# Substitutions at a nanobody interface with a bacterial acetyltransferase

The target was a bacterial acetyltransferase: MSVIDEKLQRFENIIFSDVDSKVNATIEEADRYKENALSEHHEQIMDKYFDYEIKGCFEDLFQHESLDGMNFVLSMGDISIREKLYRKIVNKGGIIPTLIHPTAIVSKRAQIGNGVMILPQSIVQADAKIGDNTVITMNSTVSHASMIGCHCFISGHCIIGAYVEIEDRVHIGQGVTIVSGAVNIIGENSVLGAGSVLRNDIKPNSIYLGNPARFVKRNE

The starting nanobody, numbered sequentially along its chain, was: QVQLQESGGGLVQAGGSLRLSCAASGSISDDYRVGWYRQAPGKQRELVAHSWGSDYTKYADSVKGRFTISRDNAKNTVYLQMNSLKPEDTAVYYCNAKDWLRSGERYNYWGQGTQVTVSS

Computed backbone of the complex, before any changes:
Amino acid sequence: MSVIDEKLQRFENIIFSDVDSKVNATIEEADRYKENALSEHHEQIMDKYFDYEIKGCFEDLFQHESLDGMNFVLSMGDISIREKLYRKIVNKGGIIPTLIHPTAIVSKRAQIGNGVMILPQSIVQADAKIGDNTVITMNSTVSHASMIGCHCFISGHCIIGAYVEIEDRVHIGQGVTIVSGAVNIIGENSVLGAGSVLRNDIKPNSIYLGNPARFVKRNE
Amino acid sequence: QVQLQESGGGLVQAGGSLRLSCAASGSISDDYRVGWYRQAPGKQRELVAHSWGSDYTKYADSVKGRFTISRDNAKNTVYLQMNSLKPEDTAVYYCNAKDWLRSGERYNYWGQGTQVTVSS
């Protein structure tokens, strides 16, 4: 993921098709994906991305009438781009499998949606729920019975307390602590800035930051 | 697809009670988060109460102790019992059911709303 993050800032929208649902999410491990790499940037369709050959762009992919039977991995971290691509692929019958790194610890009682990425050394405890297309990056904990919606991005080294509801399209910054018993809900389309300690609910469409975290502005 | 229809709204004096009902046209299993939201004129829609599974409920601070959410899965119906009503409870109340695991508007259902007006 870290190598992906550094490179993806310039080539944010790479789709890997025809992937095995058991393969790690890192593009460095995806030799069988290199003929299926696609780029958002049309002018770069013949270039390589790391060891992967760029076979085309998103527009080429979406000219297909159907994506039935095809598997895809979304490598970018930007929530709005991930959501748009997820919806387009799934609406055309494409499959975006859930990828869980072998070092992650995911309870058998957790319920995990489609297209979820759970990166190394993360912990998902009993009765947690994680919606479609959500990314939990490395070394983050989702405590028991917490519910994370769809299209969320949980950055590294986060601790999400128990019984917390995180609605759709929420971005949790690196090193955030969400205190059990103090937080019930984090409203949709909100951002919690890196290093924050959250001790109260977040309204939808809001940006919060600090310790204790406070409202900064609307997320437009 | 699930369609939601609220009922039980109306005009009530402060201190009174109302019970809102939300009938679903399809099965709403324990995997759905069900809830009530409200929106006063000129305000953002705000959470009133959520329920998911048999064991979990959440309430907005402004309604704790006065409102109770419940569900009857056999009848595909969600209820909001509102006691000790105050003028600031005046709003359009919306029922919501969301398949938490799935993305898309077809998995996040809203009713058309029912007006609750609390007079002093």

All structures and binding effects described here were computed, and none was measured.

## CDR3 and the target loops

The first mutant, W100->Y + S103->H, sharply lowered predicted affinity. In the starting template, binder W100 lay against target M147, I148, G149 and E165 through E167, and hydrogen-bonded to the I148 backbone. Binder S103 nestled against target C150 and H151, hydrogen-bonding to H151 and, through its backbone, to target D132. The mutant could not be placed reliably on the target, so its contacts were unknown.

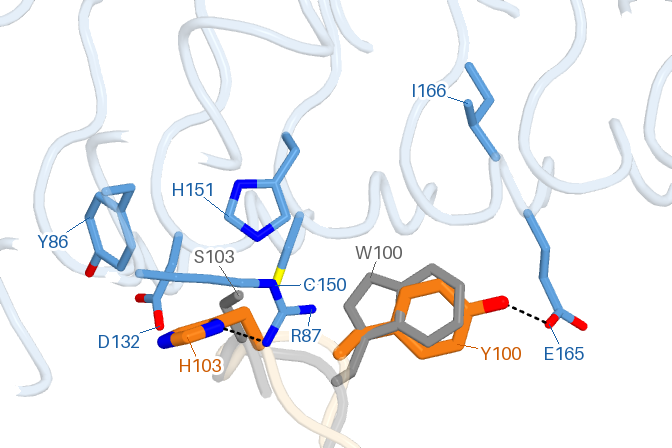
W100->Y + S103->H near target D132, H151 and E165, with old side chains in gray, new ones in orange and target residues in blue. Each close-up shows one of several predicted models, with close polar atoms joined by dashes; the description keeps to bonds found in a majority of the models.

D31->T + S103->F was strongly disfavored by the calculation. Binder D31, in CDR1, had only grazed target Q111 and K129, whereas S103 was closely engaged. Phenylalanine replaced a small hydrogen-bonding side chain with a large nonpolar ring, a plausible mismatch, though no dependable model of the complex emerged to show it.

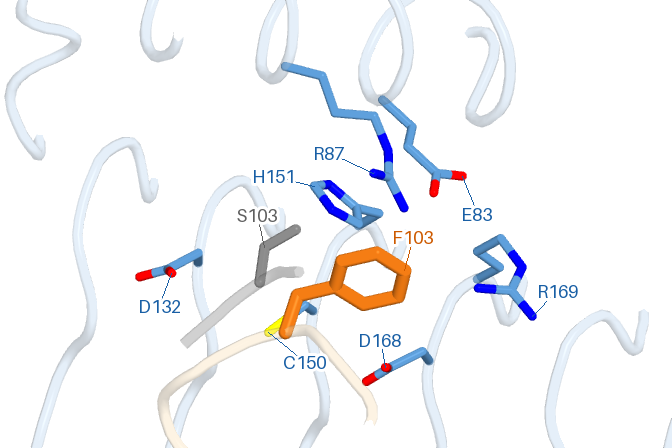
S103->F beside target R87, D132, C150 and H151.

With L101->V + S103->T, predicted affinity fell steeply. Binder L101 had rested against target Q111 and shared a backbone hydrogen bond with target D132. Both substitutions looked conservative, but valine and threonine branch next to the backbone and might have strained this closely fitted loop. The mutant's binding geometry remained unresolved.

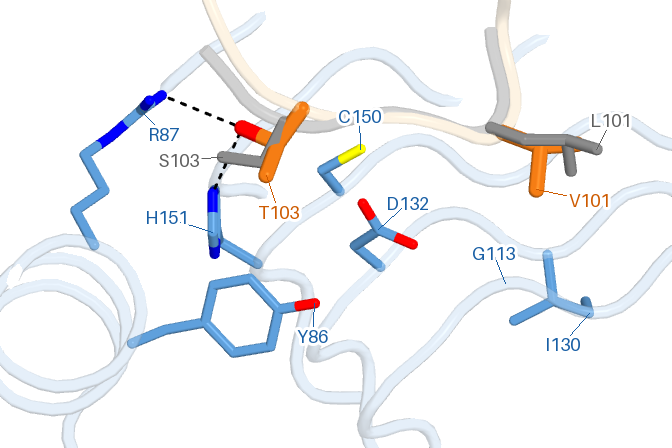
L101->V + S103->T near target I130, D132, C150 and H151.

## CDR2 near target M147 and N184

W52->Q + K58->N was predicted to stabilize the complex and became the template. Binder W52 had contacted target M147 and E165, and glutamine kept only M147. Binder K58 had leaned on target N184, while the shorter asparagine just brushed target I185. Meanwhile, binder Y56 gained packing against target M147 and E165. The benefit may therefore have come through a neighbor settling differently, although neither substitution could be credited alone.

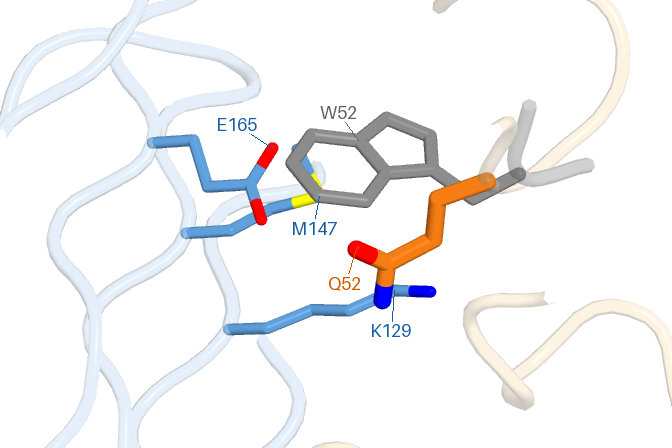
W52->Q beside target K129, M147 and E165.

## Around target K129, D132 and E165

The calculation strongly disfavored H50->R + S103->G. In the template, binder H50 hydrogen-bonded to target E165, and S103 to target R87, H151 and D132. No trustworthy arrangement was found for the mutant. Glycine removed the hydroxyl and added flexibility, so bulk alone could not explain every result at 103. Serine's combination of small size and hydrogen bonding may have mattered, though each replacement came with another substitution.

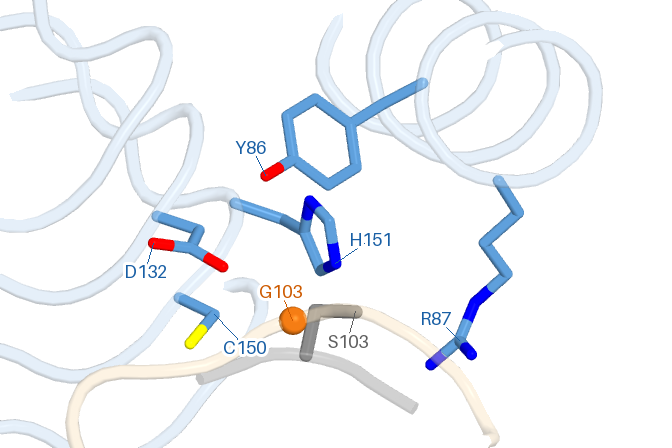
S103->G near target R87, D132 and H151.

Predicted affinity dropped markedly with D31->W + R102->G. In this template, binder D31 hydrogen-bonded to target Q111 and formed a salt bridge with target K129, while binder R102 paired with target D132. Neither new residue carried a charge to sustain those salt bridges. That was a possible cause, but the mutant's placement was too uncertain to inspect.

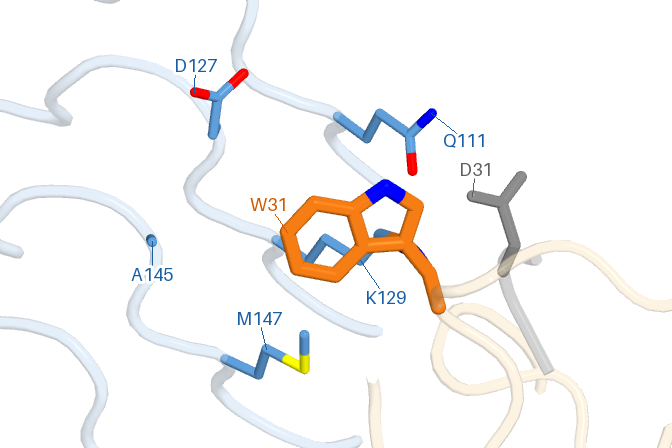
D31->W near target Q111, K129 and M147.

W100->N + L101->K was predicted to destabilize the complex severely. Binder W100 had covered a broad patch around target M147 and G149, and L101 had lain against target Q111 and K129. No reliable bound structure resulted. A small amide and a charged chain were probably poor substitutes for side chains that buried so much nonpolar surface.

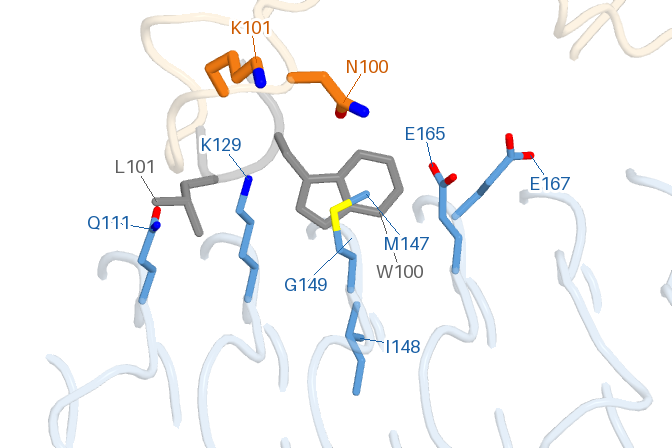
W100->N + L101->K among target Q111, K129, M147 and G149.

K98->N + G104->D brought a large fall in predicted affinity. Binder K98 had formed a salt bridge with target D168, and G104 had made only glancing contact with target R87. Removing a positive charge and adding a negative one may have suited this acidic site poorly, and losing glycine may have constrained the loop. Without a credible model, these explanations remained open.

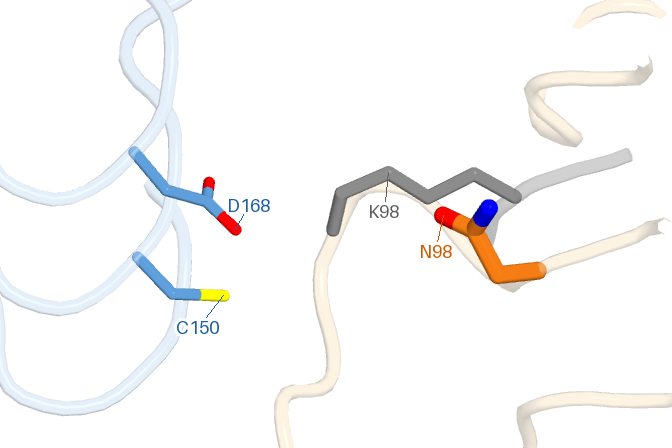
K98->N beside target C150 and D168.

D31->G + L101->W was heavily disfavored by the calculation. Glycine removed the binder side chain that had engaged target Q111 and K129, while tryptophan put a much larger group where leucine had fitted against the same residues. Lost polar contacts or crowding could have been responsible, but the mutant had no well-defined position on the target.

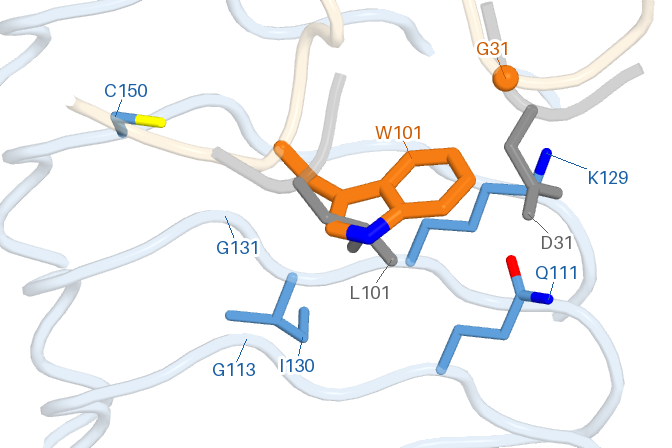
D31->G + L101->W near target Q111, K129 and I130.

Predicted affinity rose with D31->R + Q52->W, and this mutant became the template. Binder R31 only skimmed target Q111 and K129, giving up aspartate's hydrogen bond and salt bridge. The restored W52 kept contact with target M147, reached target E165 and hydrogen-bonded to the backbone of target A145. Binder Y56 exchanged its contacts with M147 and E165 for packing against A145, and S103 gained packing against target D132. The D31 salt bridge was thus dispensable here, perhaps because the broad tryptophan ring more than compensated.

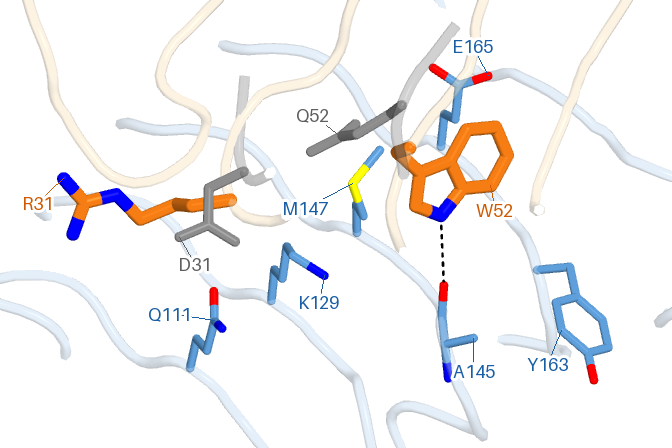
D31->R + Q52->W near target Q111, K129, A145, M147 and E165.

## CDR2 and CDR3 on either side of target E165

Y56->F + N58->S was predicted to destabilize the complex greatly. Binder F56 retained tyrosine's packing against target A145 and Y163. Binder N58, however, had by now been hydrogen-bonding to target E165 and resting on target N184, and the shorter serine lost the bond and scarcely reached N184. This suggested a cost at position 58, which new packing of binder R33 and W100 against E165 did not offset.

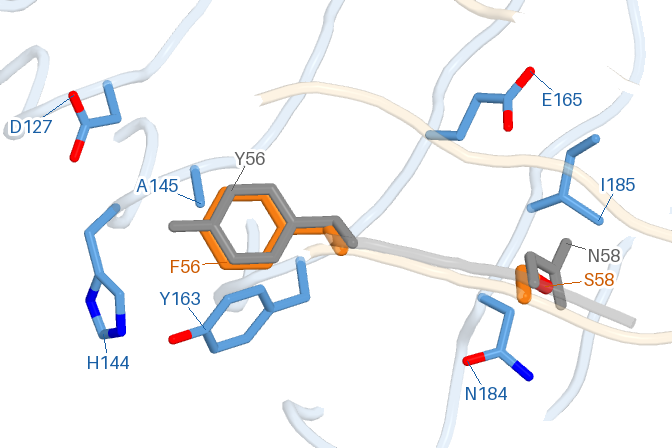
Y56->F + N58->S near target A145, Y163, E165 and N184.

The calculation favored N58->L + W100->F, and both substitutions passed into the template. Binder L58 gave up the hydrogen bond to target E165 but lay against both target N184 and I185. Binder F100 kept target M147, I148 and G149 and added E165, while losing target K129, I166, E167 and the hydrogen bond to the I148 backbone.

Nearby, binder W52 traded target E165 for K129. Binder Y56 left target A145 and Y163 to contact M147 and hydrogen-bond to E165. Leucine's nonpolar contact with I185 may have paid off because Y56 took over the polar role, although the contributions of the two substitutions were not separated.

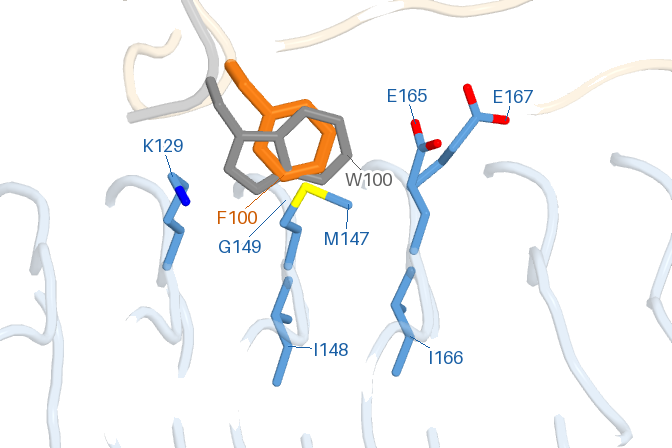
W100->F against target M147, I148, G149 and E165.

For Y56->F + K98->R, predicted affinity fell. Binder R98 preserved the salt bridge with target D168. Binder F56 kept target M147 and gained Y163, and W52 regained contact with target E165, but without a hydroxyl F56 could not hydrogen-bond to E165. That missing bond was the most visible explanation, though arginine's different shape could also have contributed.

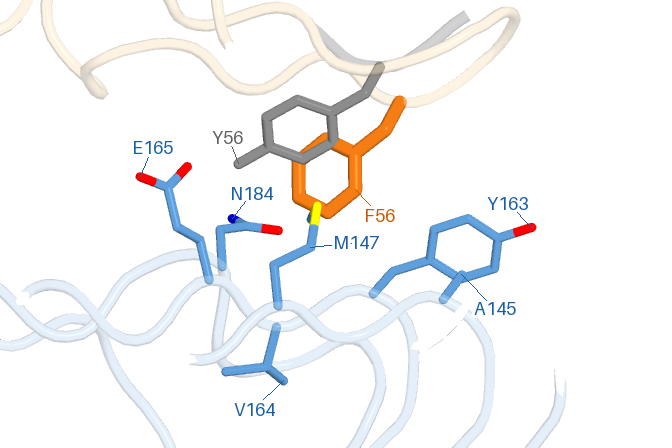
Y56->F beside target M147, Y163 and E165.

L58->F + R102->V lowered predicted affinity by a wide margin. Binder F58 touched target N184 and I185 as leucine had, whereas V102 lost the salt bridge to target D132 and made only faint contact with D132 and C150. Binder Y56 also shifted toward target Y163, losing its M147 contact and E165 hydrogen bond. Either the lost charge pair or the CDR2 rearrangement could have been costly.

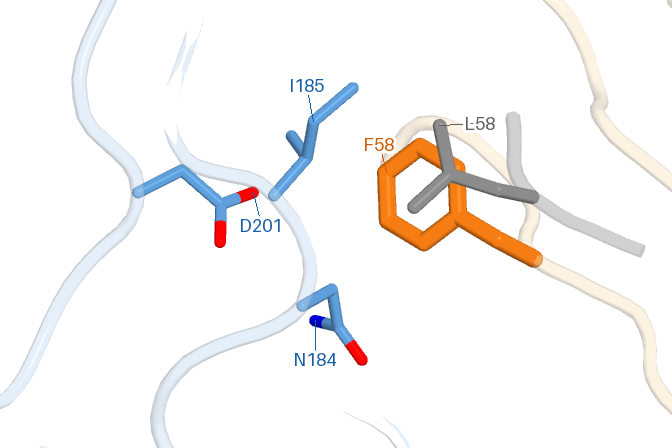
L58->F near target N184, I185 and D201.

L101->W + R102->Y was strongly disfavored in the calculation. Binder L101 had fitted against target Q111, K129 and I130, next to the salt bridge between R102 and target D132. The mutant yielded no reliable complex. Every replacement of R102 had removed its charge and accompanied a large predicted loss, suggesting that the salt bridge mattered, although tryptophan at 101 was also a repeated suspect.

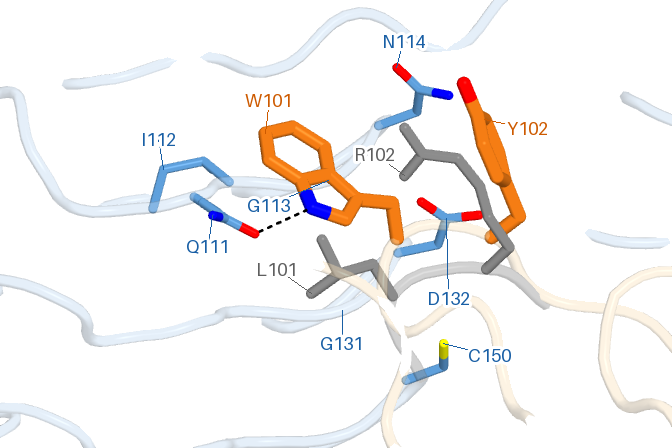
L101->W + R102->Y near target Q111, G113 and D132.

H50->K + F100->Y was predicted to destabilize the complex. Binder K50 replaced histidine's hydrogen bond to target E165 with a salt bridge and also hydrogen-bonded to target N184. Binder Y100 gained a hydrogen bond to E165 but lost contact with target I148. The nanobody shifted, gaining backbone hydrogen bonds from its D30 and R31 to target K129. However, binder R33 lost its salt bridge with target E167, and W52 and Y56 lost packing against target K129 and M147, respectively. The new polar bonds apparently did not repay the disturbance to the existing fit.

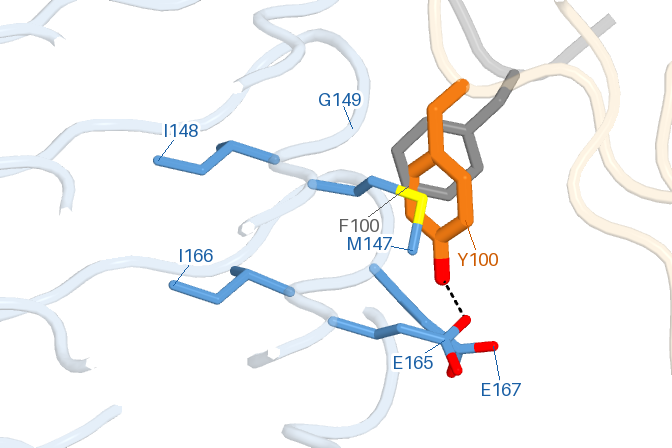
F100->Y among target M147, I148, G149 and E165.

## The whole interface

The best design was the template produced by N58->L + W100->F. It differed from the start by D31->R + K58->L + W100->F, with position 52 back at tryptophan. Its predicted affinity was far higher than the starting nanobody's, and its interface was modelled with confidence.

Its sequence was: QVQLQESGGGLVQAGGSLRLSCAASGSISDRYRVGWYRQAPGKQRELVAHSWGSDYTLYADSVKGRFTISRDNAKNTVYLQMNSLKPEDTAVYYCNAKDFLRSGERYNYWGQGTQVTVSS

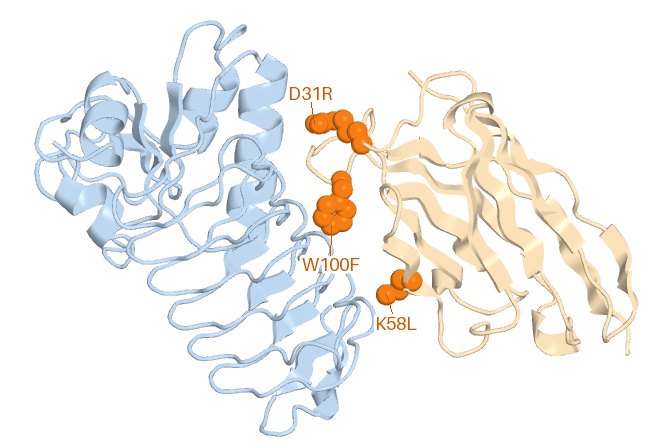
The final complex, with the target in pale blue, the binder in pale orange and side chains that differ from the start as orange spheres.

The predictions favored a CDR3 with phenylalanine at 100 over target M147 through G149, leucine at 101 against target Q111, K129 and I130, and serine at 103 beside target D132 and H151. Positive binder residues met the surrounding target acids: R33 paired with E165 and E167, K98 with D168, and R102 with D132. In CDR2, the favored design placed aromatic W52 and Y56 against target M147, offered hydrogen bonds from H50 and Y56 to target E165, and set leucine at 58 against target N184 and I185. Binder position 31 needed no salt bridge.

The calculation disfavored mutants that replaced binder L101 or S103, removed the charge at 98 or 102, took the hydroxyl from Y56, or put tyrosine or asparagine at 100. Because substitutions always came in pairs, each of these preferences remained an inference about a single position.